# Editing a minibinder against a Marinobacter tail assembly chaperone

The target is a tail assembly chaperone from Marinobacter sp.

Target sequence: MTDRDEAVSNVVEGIEEEEKRERGEEQIVTLSTGVELKVSSVPKNFLYAVTSKFERPKVPTYFNEGKGREEENPDDPDYQEALDQYIVEIANASNNVVLLRGTQIERIPEGFPGPDSKEWIEEMEALDLPMINNSRVRYLAWVKGMAAPLDEDITLLMEEIGRLTGVTEADVADAVDRFQR

Starting binder sequence: MSLEEKFQEGVDKIRDIFDKNPGDDEKILKELKKFAKDNKLNKFQLLQLLFVLKGVMSDDDDDDDD

Structure prediction before any mutation:
Amino acid sequence: MTDRDEAVSNVVEGIEEEEKRERGEEQIVTLSTGVELKVSSVPKNFLYAVTSKFERPKVPTYFNEGKGREEENPDDPDYQEALDQYIVEIANASNNVVLLRGTQIERIPEGFPGPDSKEWIEEMEALDLPMINNSRVRYLAWVKGMAAPLDEDITLLMEEIGRLTGVTEADVADAVDRFQR
Amino acid sequence: MSLEEKFQEGVDKIRDIFDKNPGDDEKILKELKKFAKDNKLNKFQLLQLLFVLKGVMSDDDDDDDD
């Protein structure tokens, strides 16, 4: 290899690094386990799409003898419990979409099992966790159960993804306006 | 407290803001800014809570299809 060839290689490498810098900072989050995830923005319409995937519980009715008609009973305890579970399901799905779309592995510490490792797959099977041939579901389970085991880990990821996404005051105002219609 | 539980509490609090200020977008936005500041939430996290709340409160709007 000549000195000229090495100089050309160094110039090409330098251009690639400058392009990354110009597009914005790479954001690496180091989790409590030492796992490093690269975080990125998540399109806000993914948040809206999540809510459409879940069927709202139906409000039960009773016959109101005083009025002679069927009326809704939103205070029904079983309905309230179903509504609480519906909120949990949407909230969990929203956070899962953000983690799936907003993170990717940058570096795994030496000796730490990755999401596709035999060690992790065997642990999931031993714990009777969902095991499917869907690498996305396997990755999510690994992030939440292995890489980011503390609430602080997940909070840090969400904060950084949110900062990079750059939601504006107008975006919030639009959401509020949609409520008032 | 888990992330999901913290998130659910956030949804409940912003629902209260809407219930106390029906139709008053300016006051709702002011209260949402205060809520986000007090809980150290960025605008993305606030938007997350708003979309979850929209799913809860919007019961029959889909039946008004175009």

Nothing here is tested at the bench: all structures and changes in binding are computed predictions.

## 1. Leu3→Ile/Asn42→Ile

The variant is predicted to bind worse. In the parent sequence, Leu3 of the first helix rests against the target's Asn95, Ile154 and Met158, while the loop residue Asn42 hydrogen-bonds to the target backbone at Glu159. Isoleucine branches closer to the backbone than leucine and cannot make asparagine's hydrogen bond. Either could matter, but the variant's placement is too uncertain to tell.

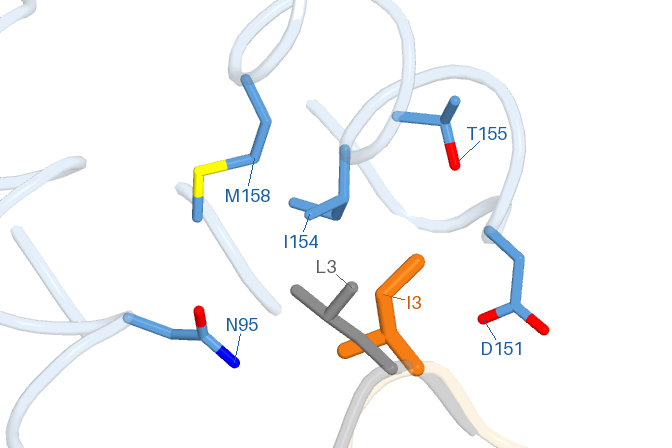
Leu3→Ile, with the old side chain in gray, the new one in orange, and target residues including Asn95, Ile154 and Met158 in blue. These views use one predicted model apiece and draw its polar contacts as dashes; the discussion ignores those that don't recur across predictions.

## 2. Ser58→Pro/Asp59→Gly

Computed binding is essentially unchanged, so the parent sequence stays. Both edits lie in the binder's tail. Gly59 gives up aspartate's contact with the target's Arg56, but Pro58 grazes that arginine and the binder's Met57 backbone gains a hydrogen bond to it. The changes may offset each other.

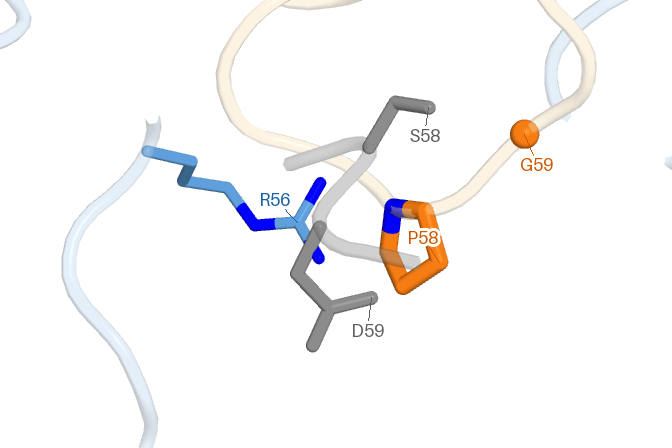
Ser58→Pro/Asp59→Gly near the target's Arg56, with the old binder overlaid on the new pose.

## 3. Leu29→Ala/Phe51→Ile

The modelled interaction gets weaker. Leu29, in the binder's second helix, covers the target's Val172, Ala173 and Val176. Alanine is too short to reach them, and the neighboring Ile28 also loses Val176. In the third helix, Ile51 still meets the target's Leu47 and Tyr48, so the uncovered hydrophobic patch is the likelier cause, though the edits are not separated.

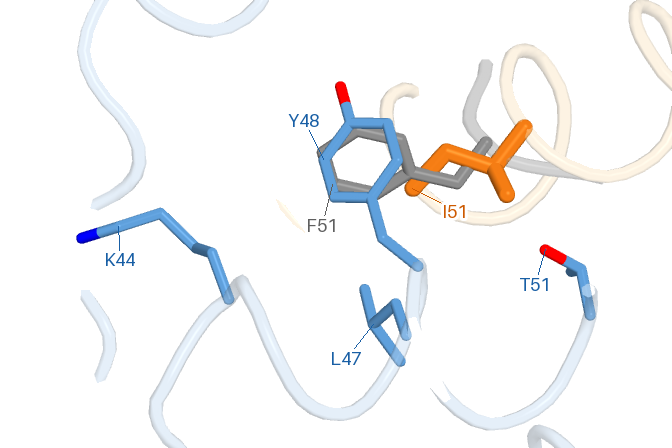
Phe51→Ile beside the target's Lys44, Leu47, Tyr48 and Thr51.

## 4. Leu3→Arg/Asn42→His

This pair brings a large predicted loss. Arginine puts a charge where leucine meets the target's nonpolar Ile154 and Met158, and histidine's ring may not reproduce asparagine's hydrogen bond to the target backbone. With no reliable model of the complex, both explanations remain inferences.

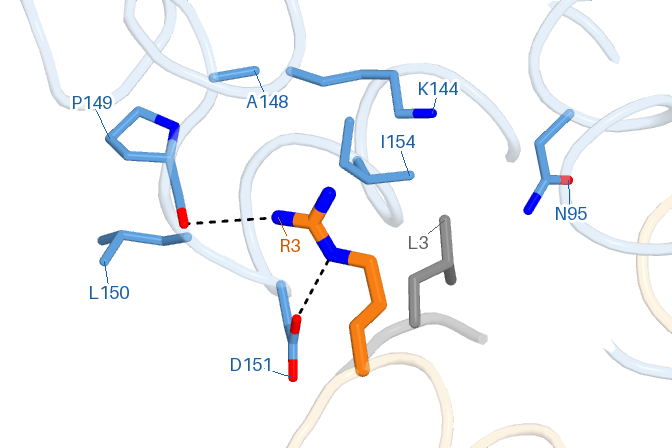
Leu3→Arg among target residues including Asn95, Lys144, Asp151 and Ile154.

## 5. Gln48→Met/Lys54→Glu

Computed binding goes down. In the parent's third helix, Gln48 hydrogen-bonds to the target's Ser94 and Asn95, and Lys54 to the target backbone at Arg178. Methionine keeps roughly glutamine's length but lacks its amide, and glutamate reverses lysine's charge. The variant cannot be positioned reliably, so its contacts do not identify the cause.

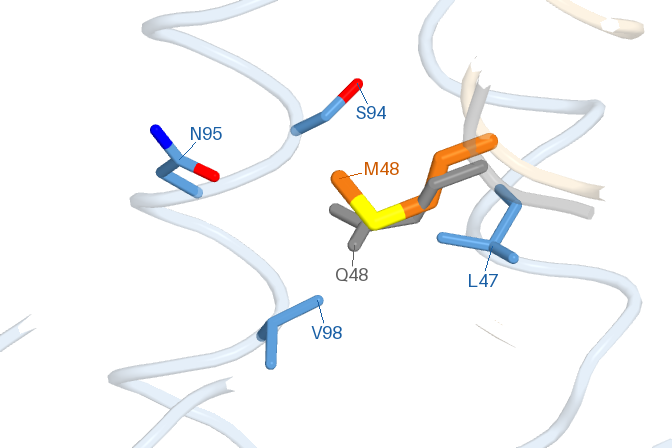
Gln48→Met beside the target's Leu47, Ser94, Asn95 and Val98.

## 6. Gln48→Ser/Leu53→Lys

The variant is expected to be a much weaker binder, and its position on the target is unresolved. Serine is polar but probably too short to bridge the target's Ser94 and Asn95, while Lys53 brings a charge to a nonpolar contact with the target's Phe179. Both variants lacking Gln48 fall behind, suggesting that its amide and reach matter together.

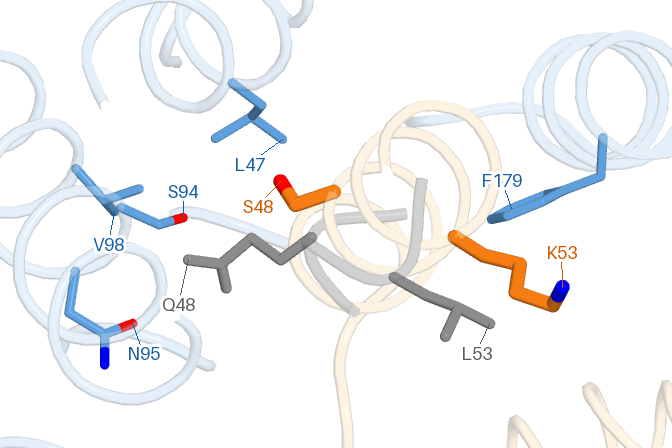
Gln48→Ser/Leu53→Lys overlaid on the parent's pose, near the target's Ser94, Asn95 and Phe179.

## 7. Asp12→Tyr/Met57→Lys

The modelled interaction gets stronger, and this variant becomes the parent sequence. Asp12, in the first helix, has no lasting contact with the target. Tyrosine reaches across, lying against the target's Ile87 and hydrogen-bonding to Asp84, which the binder's Gln8 now engages too. In the tail, Lys57 keeps methionine's contact with the target's Phe179, presumably through its hydrocarbon stem. The added first-helix contacts plausibly explain the gain, but neither edit is tried alone.

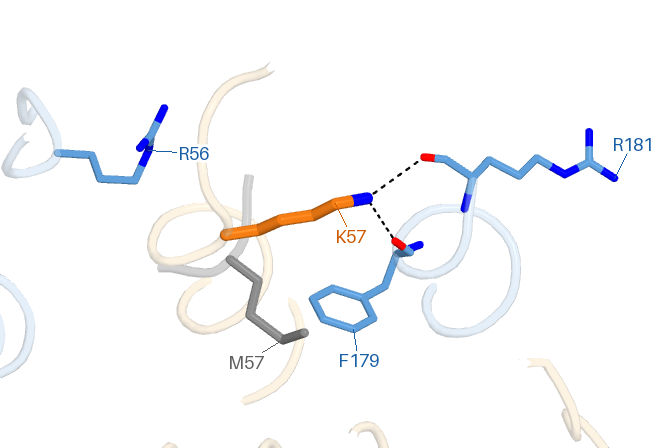
Met57→Lys near the target's Arg56, Phe179 and Arg181.

## 8. Asp25→Lys/Phe44→Met

This variant is predicted to bind better, and both edits carry forward. Asp25, in the second helix, hydrogen-bonds to the target's Gln180 but sits close to the like-charged Asp177. Lysine trades that arrangement for a salt bridge with Asp177 and contact with Ala173.

At the start of the third helix, Met44 retains phenylalanine's contacts with the target's Val98 and Gly162 and adds Ile161, while letting go of Leu47, Thr165 and Val167. Relief of charge repulsion, a more flexible fit in this hydrophobic site, or both could account for the improvement.

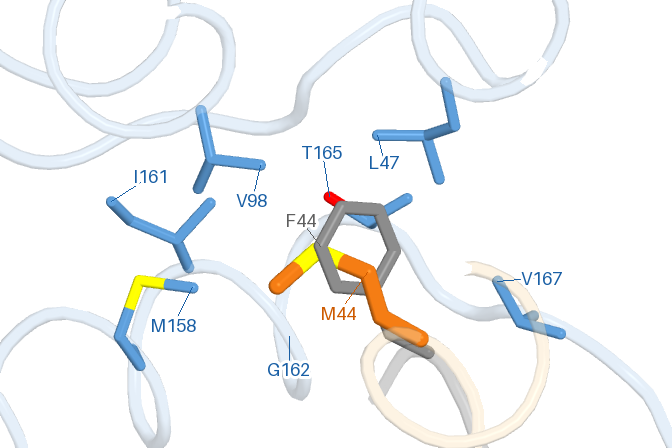
Phe44→Met among target residues including Val98, Ile161, Gly162 and Val167.

## 9. Phe18→Met/Leu53→Ile

There is no appreciable predicted change, and the parent sequence is kept. Phe18, in the first helix, spans the target's Val176, Phe179 and Gln180, whereas methionine touches only Phe179. Ile53 loses leucine's contact with that same ring. Small shifts elsewhere, including the binder's Met44 reaching the target's Val167, may compensate, or these outer contacts may contribute little.

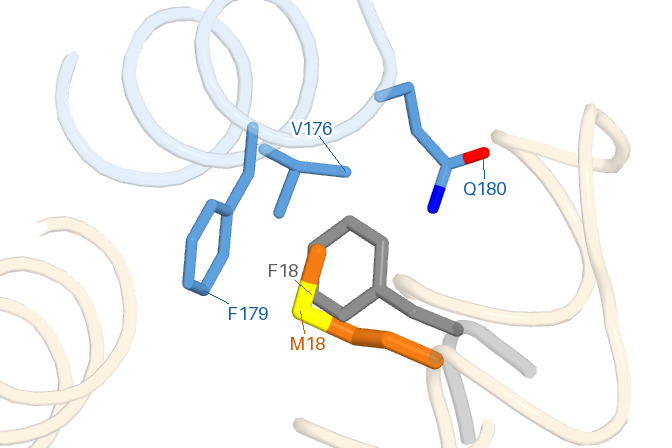
Phe18→Met beside the target's Val176, Phe179 and Gln180.

## 10. Tyr12→Arg/Met44→Ile

Computed binding drops sharply, leaving no trustworthy placement. Arginine could in principle pair with the target's Asp84, but it lacks the ring that tyrosine sets against Ile87. Shorter, β-branched isoleucine may fit poorly by the target's Val98, Ile161 and Gly162, where both methionine and phenylalanine are accommodated. The loss cannot be assigned to one edit.

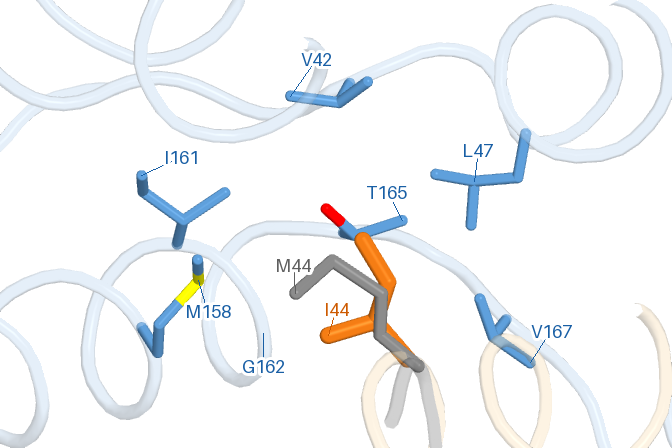
Met44→Ile among target residues including Leu47, Ile161, Gly162 and Val167.

## 11. Leu50→Gly/Asp61→Glu

The variant is predicted to bind far worse, and no dependable complex emerges. Leu50 lies against the target's Ala175 and Val176. Glycine removes that hydrophobic side chain and tends to destabilize helices, here in the middle of the binder's third. This is the more plausible cause, since the tail edit conserves charge at a position that does not engage the target.

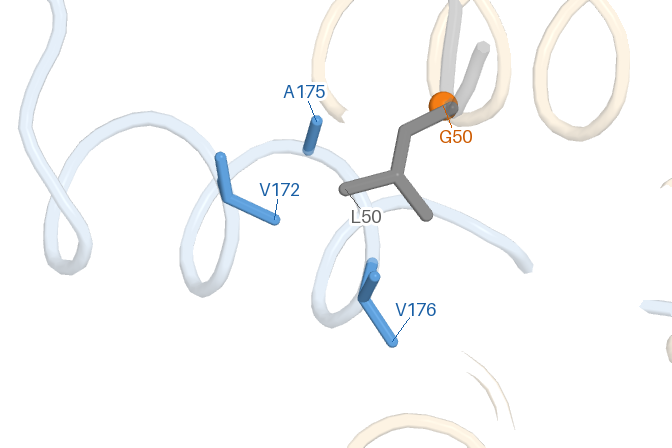
Leu50→Gly opposite the target's Val172, Ala175 and Val176.

## 12. Phe51→Asn/Leu53→Phe

The modelled interaction holds about level, so neither edit is retained. Asn51 keeps contact with the target's Tyr48 but loses the target's Leu47, and Phe53 takes over leucine's place against Phe179. Nearby, the binder's Leu47 gains Tyr48, and its Leu50 exchanges Val176 for Phe179. A large hydrophobic side chain at 51 appears dispensable, at least alongside Phe53.

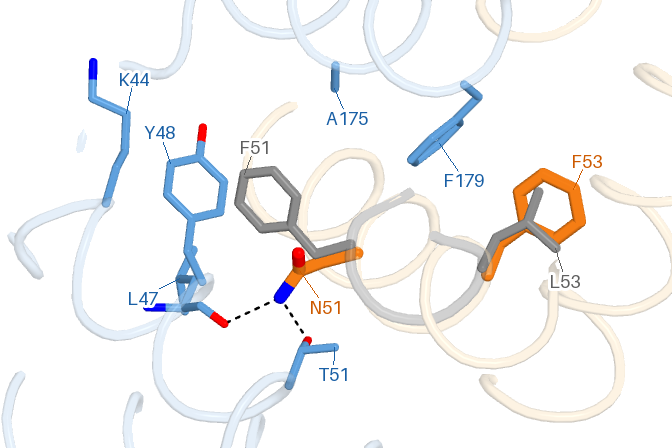
Phe51→Asn/Leu53→Phe near target residues including Leu47, Tyr48, Ala175 and Phe179.

## 13. Leu29→Met/Asn42→Leu

The result is a predicted loss. Met29 keeps leucine's contacts with the target's Ala173 and Val176 and adds Val172. Leu42 sits against the target's Glu159 and Gly162 but cannot make the hydrogen bond that Asn42 now donates to the Met158 backbone. Every replacement of Asn42 accompanies weaker computed binding, which points to that bond, although a second edit is always present.

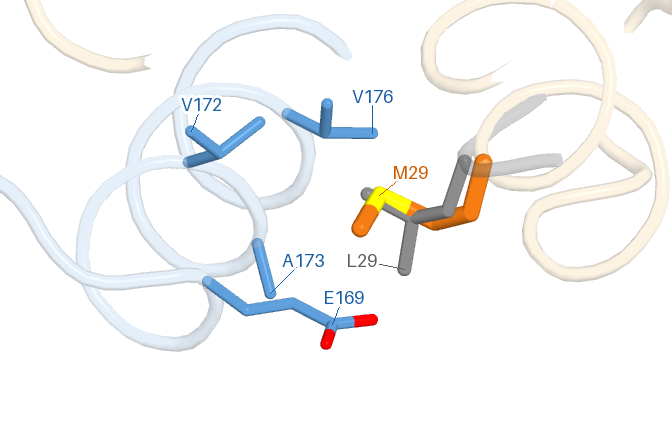
Leu29→Met beside the target's Glu169, Val172, Ala173 and Val176.

## 14. Lys54→Glu/Val56→Ala

Computed binding goes up, making this the new parent sequence. By now Lys54 only brushes the target's Arg178 and Phe179, whereas glutamate forms a salt bridge with Arg178. Ala56 loses valine's reach to the target's Leu83 but stays against Tyr86 and Ile87, and alanine generally suits a helix better. The charge pair is a plausible source of the gain, though the edits are not separated.

Lys54→Glu also appears in variant 5, a predicted loss. That casts more suspicion on Gln48→Met there, bearing in mind that the parents differ.

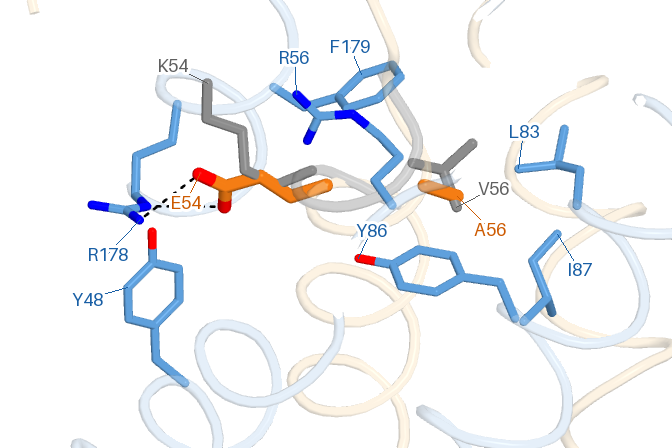
Lys54→Glu/Val56→Ala near target residues including Leu83, Tyr86, Ile87 and Arg178.

## 15. Lys25→Thr/Asp66→Gln

Predicted binding is about the same, and the parent sequence stands. Thr25 gives up the salt bridge with the target's Asp177 but hydrogen-bonds to Gln180, as does the binder's Gly23 backbone. The binder's last residue stays clear of the target in either form. Avoiding a negative charge at 25 may therefore matter more than supplying a positive one.

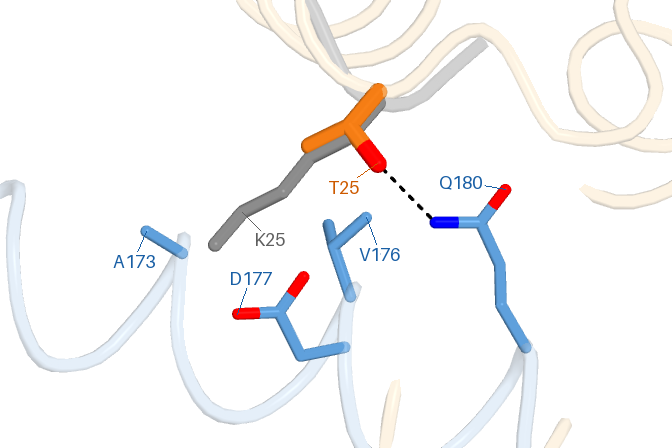
Lys25→Thr beside the target's Ala173, Val176, Asp177 and Gln180.

## The resulting design and what the predictions favor

The best design is variant 14, which carries Asp12→Tyr/Asp25→Lys/Phe44→Met/Lys54→Glu/Val56→Ala/Met57→Lys. It is predicted to bind far better than the starting binder, and its interface is modelled with confidence.

Final binder sequence: MSLEEKFQEGVYKIRDIFDKNPGDKEKILKELKKFAKDNKLNKMQLLQLLFVLEGAKSDDDDDDDD

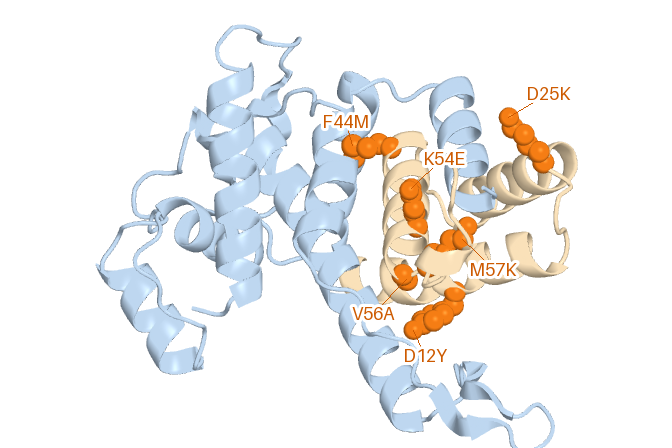
The final complex, with the target in pale blue, the binder in pale orange, and side chains that differ from the start as orange spheres.

The predictions favor a binder that lays hydrophobic side chains along the target's helices. Leu3 meets the target's Ile154 and Met158, Leu29 meets Ala173 and Val176, Met44 meets Val98, Ile161 and Val167, and Leu50 meets Ala175. Alanine suffices at binder position 56, against the target's Tyr86 and Ile87.

The favored polar groups have specific partners. These are the binder's Asn42 amide for the target backbone near Met158, Gln48 for Ser94 and Asn95, and the Tyr12 hydroxyl for Asp84, with its ring on Ile87. At the edge, the models prefer glutamate at binder position 54, opposite the target's Arg178, and lysine or threonine at 25, near Asp177.

Binder positions 18, 51 and 53 and the tail tolerate some substitutions. The changes to avoid are replacing Asn42 or Gln48, shrinking Leu29 or Leu50, β-branching at 3 or 44, positive charge at 3, 12 or 53, and negative charge at 25. Because every edit comes paired with another, these preferences are inferred from predictions and are not isolated effects.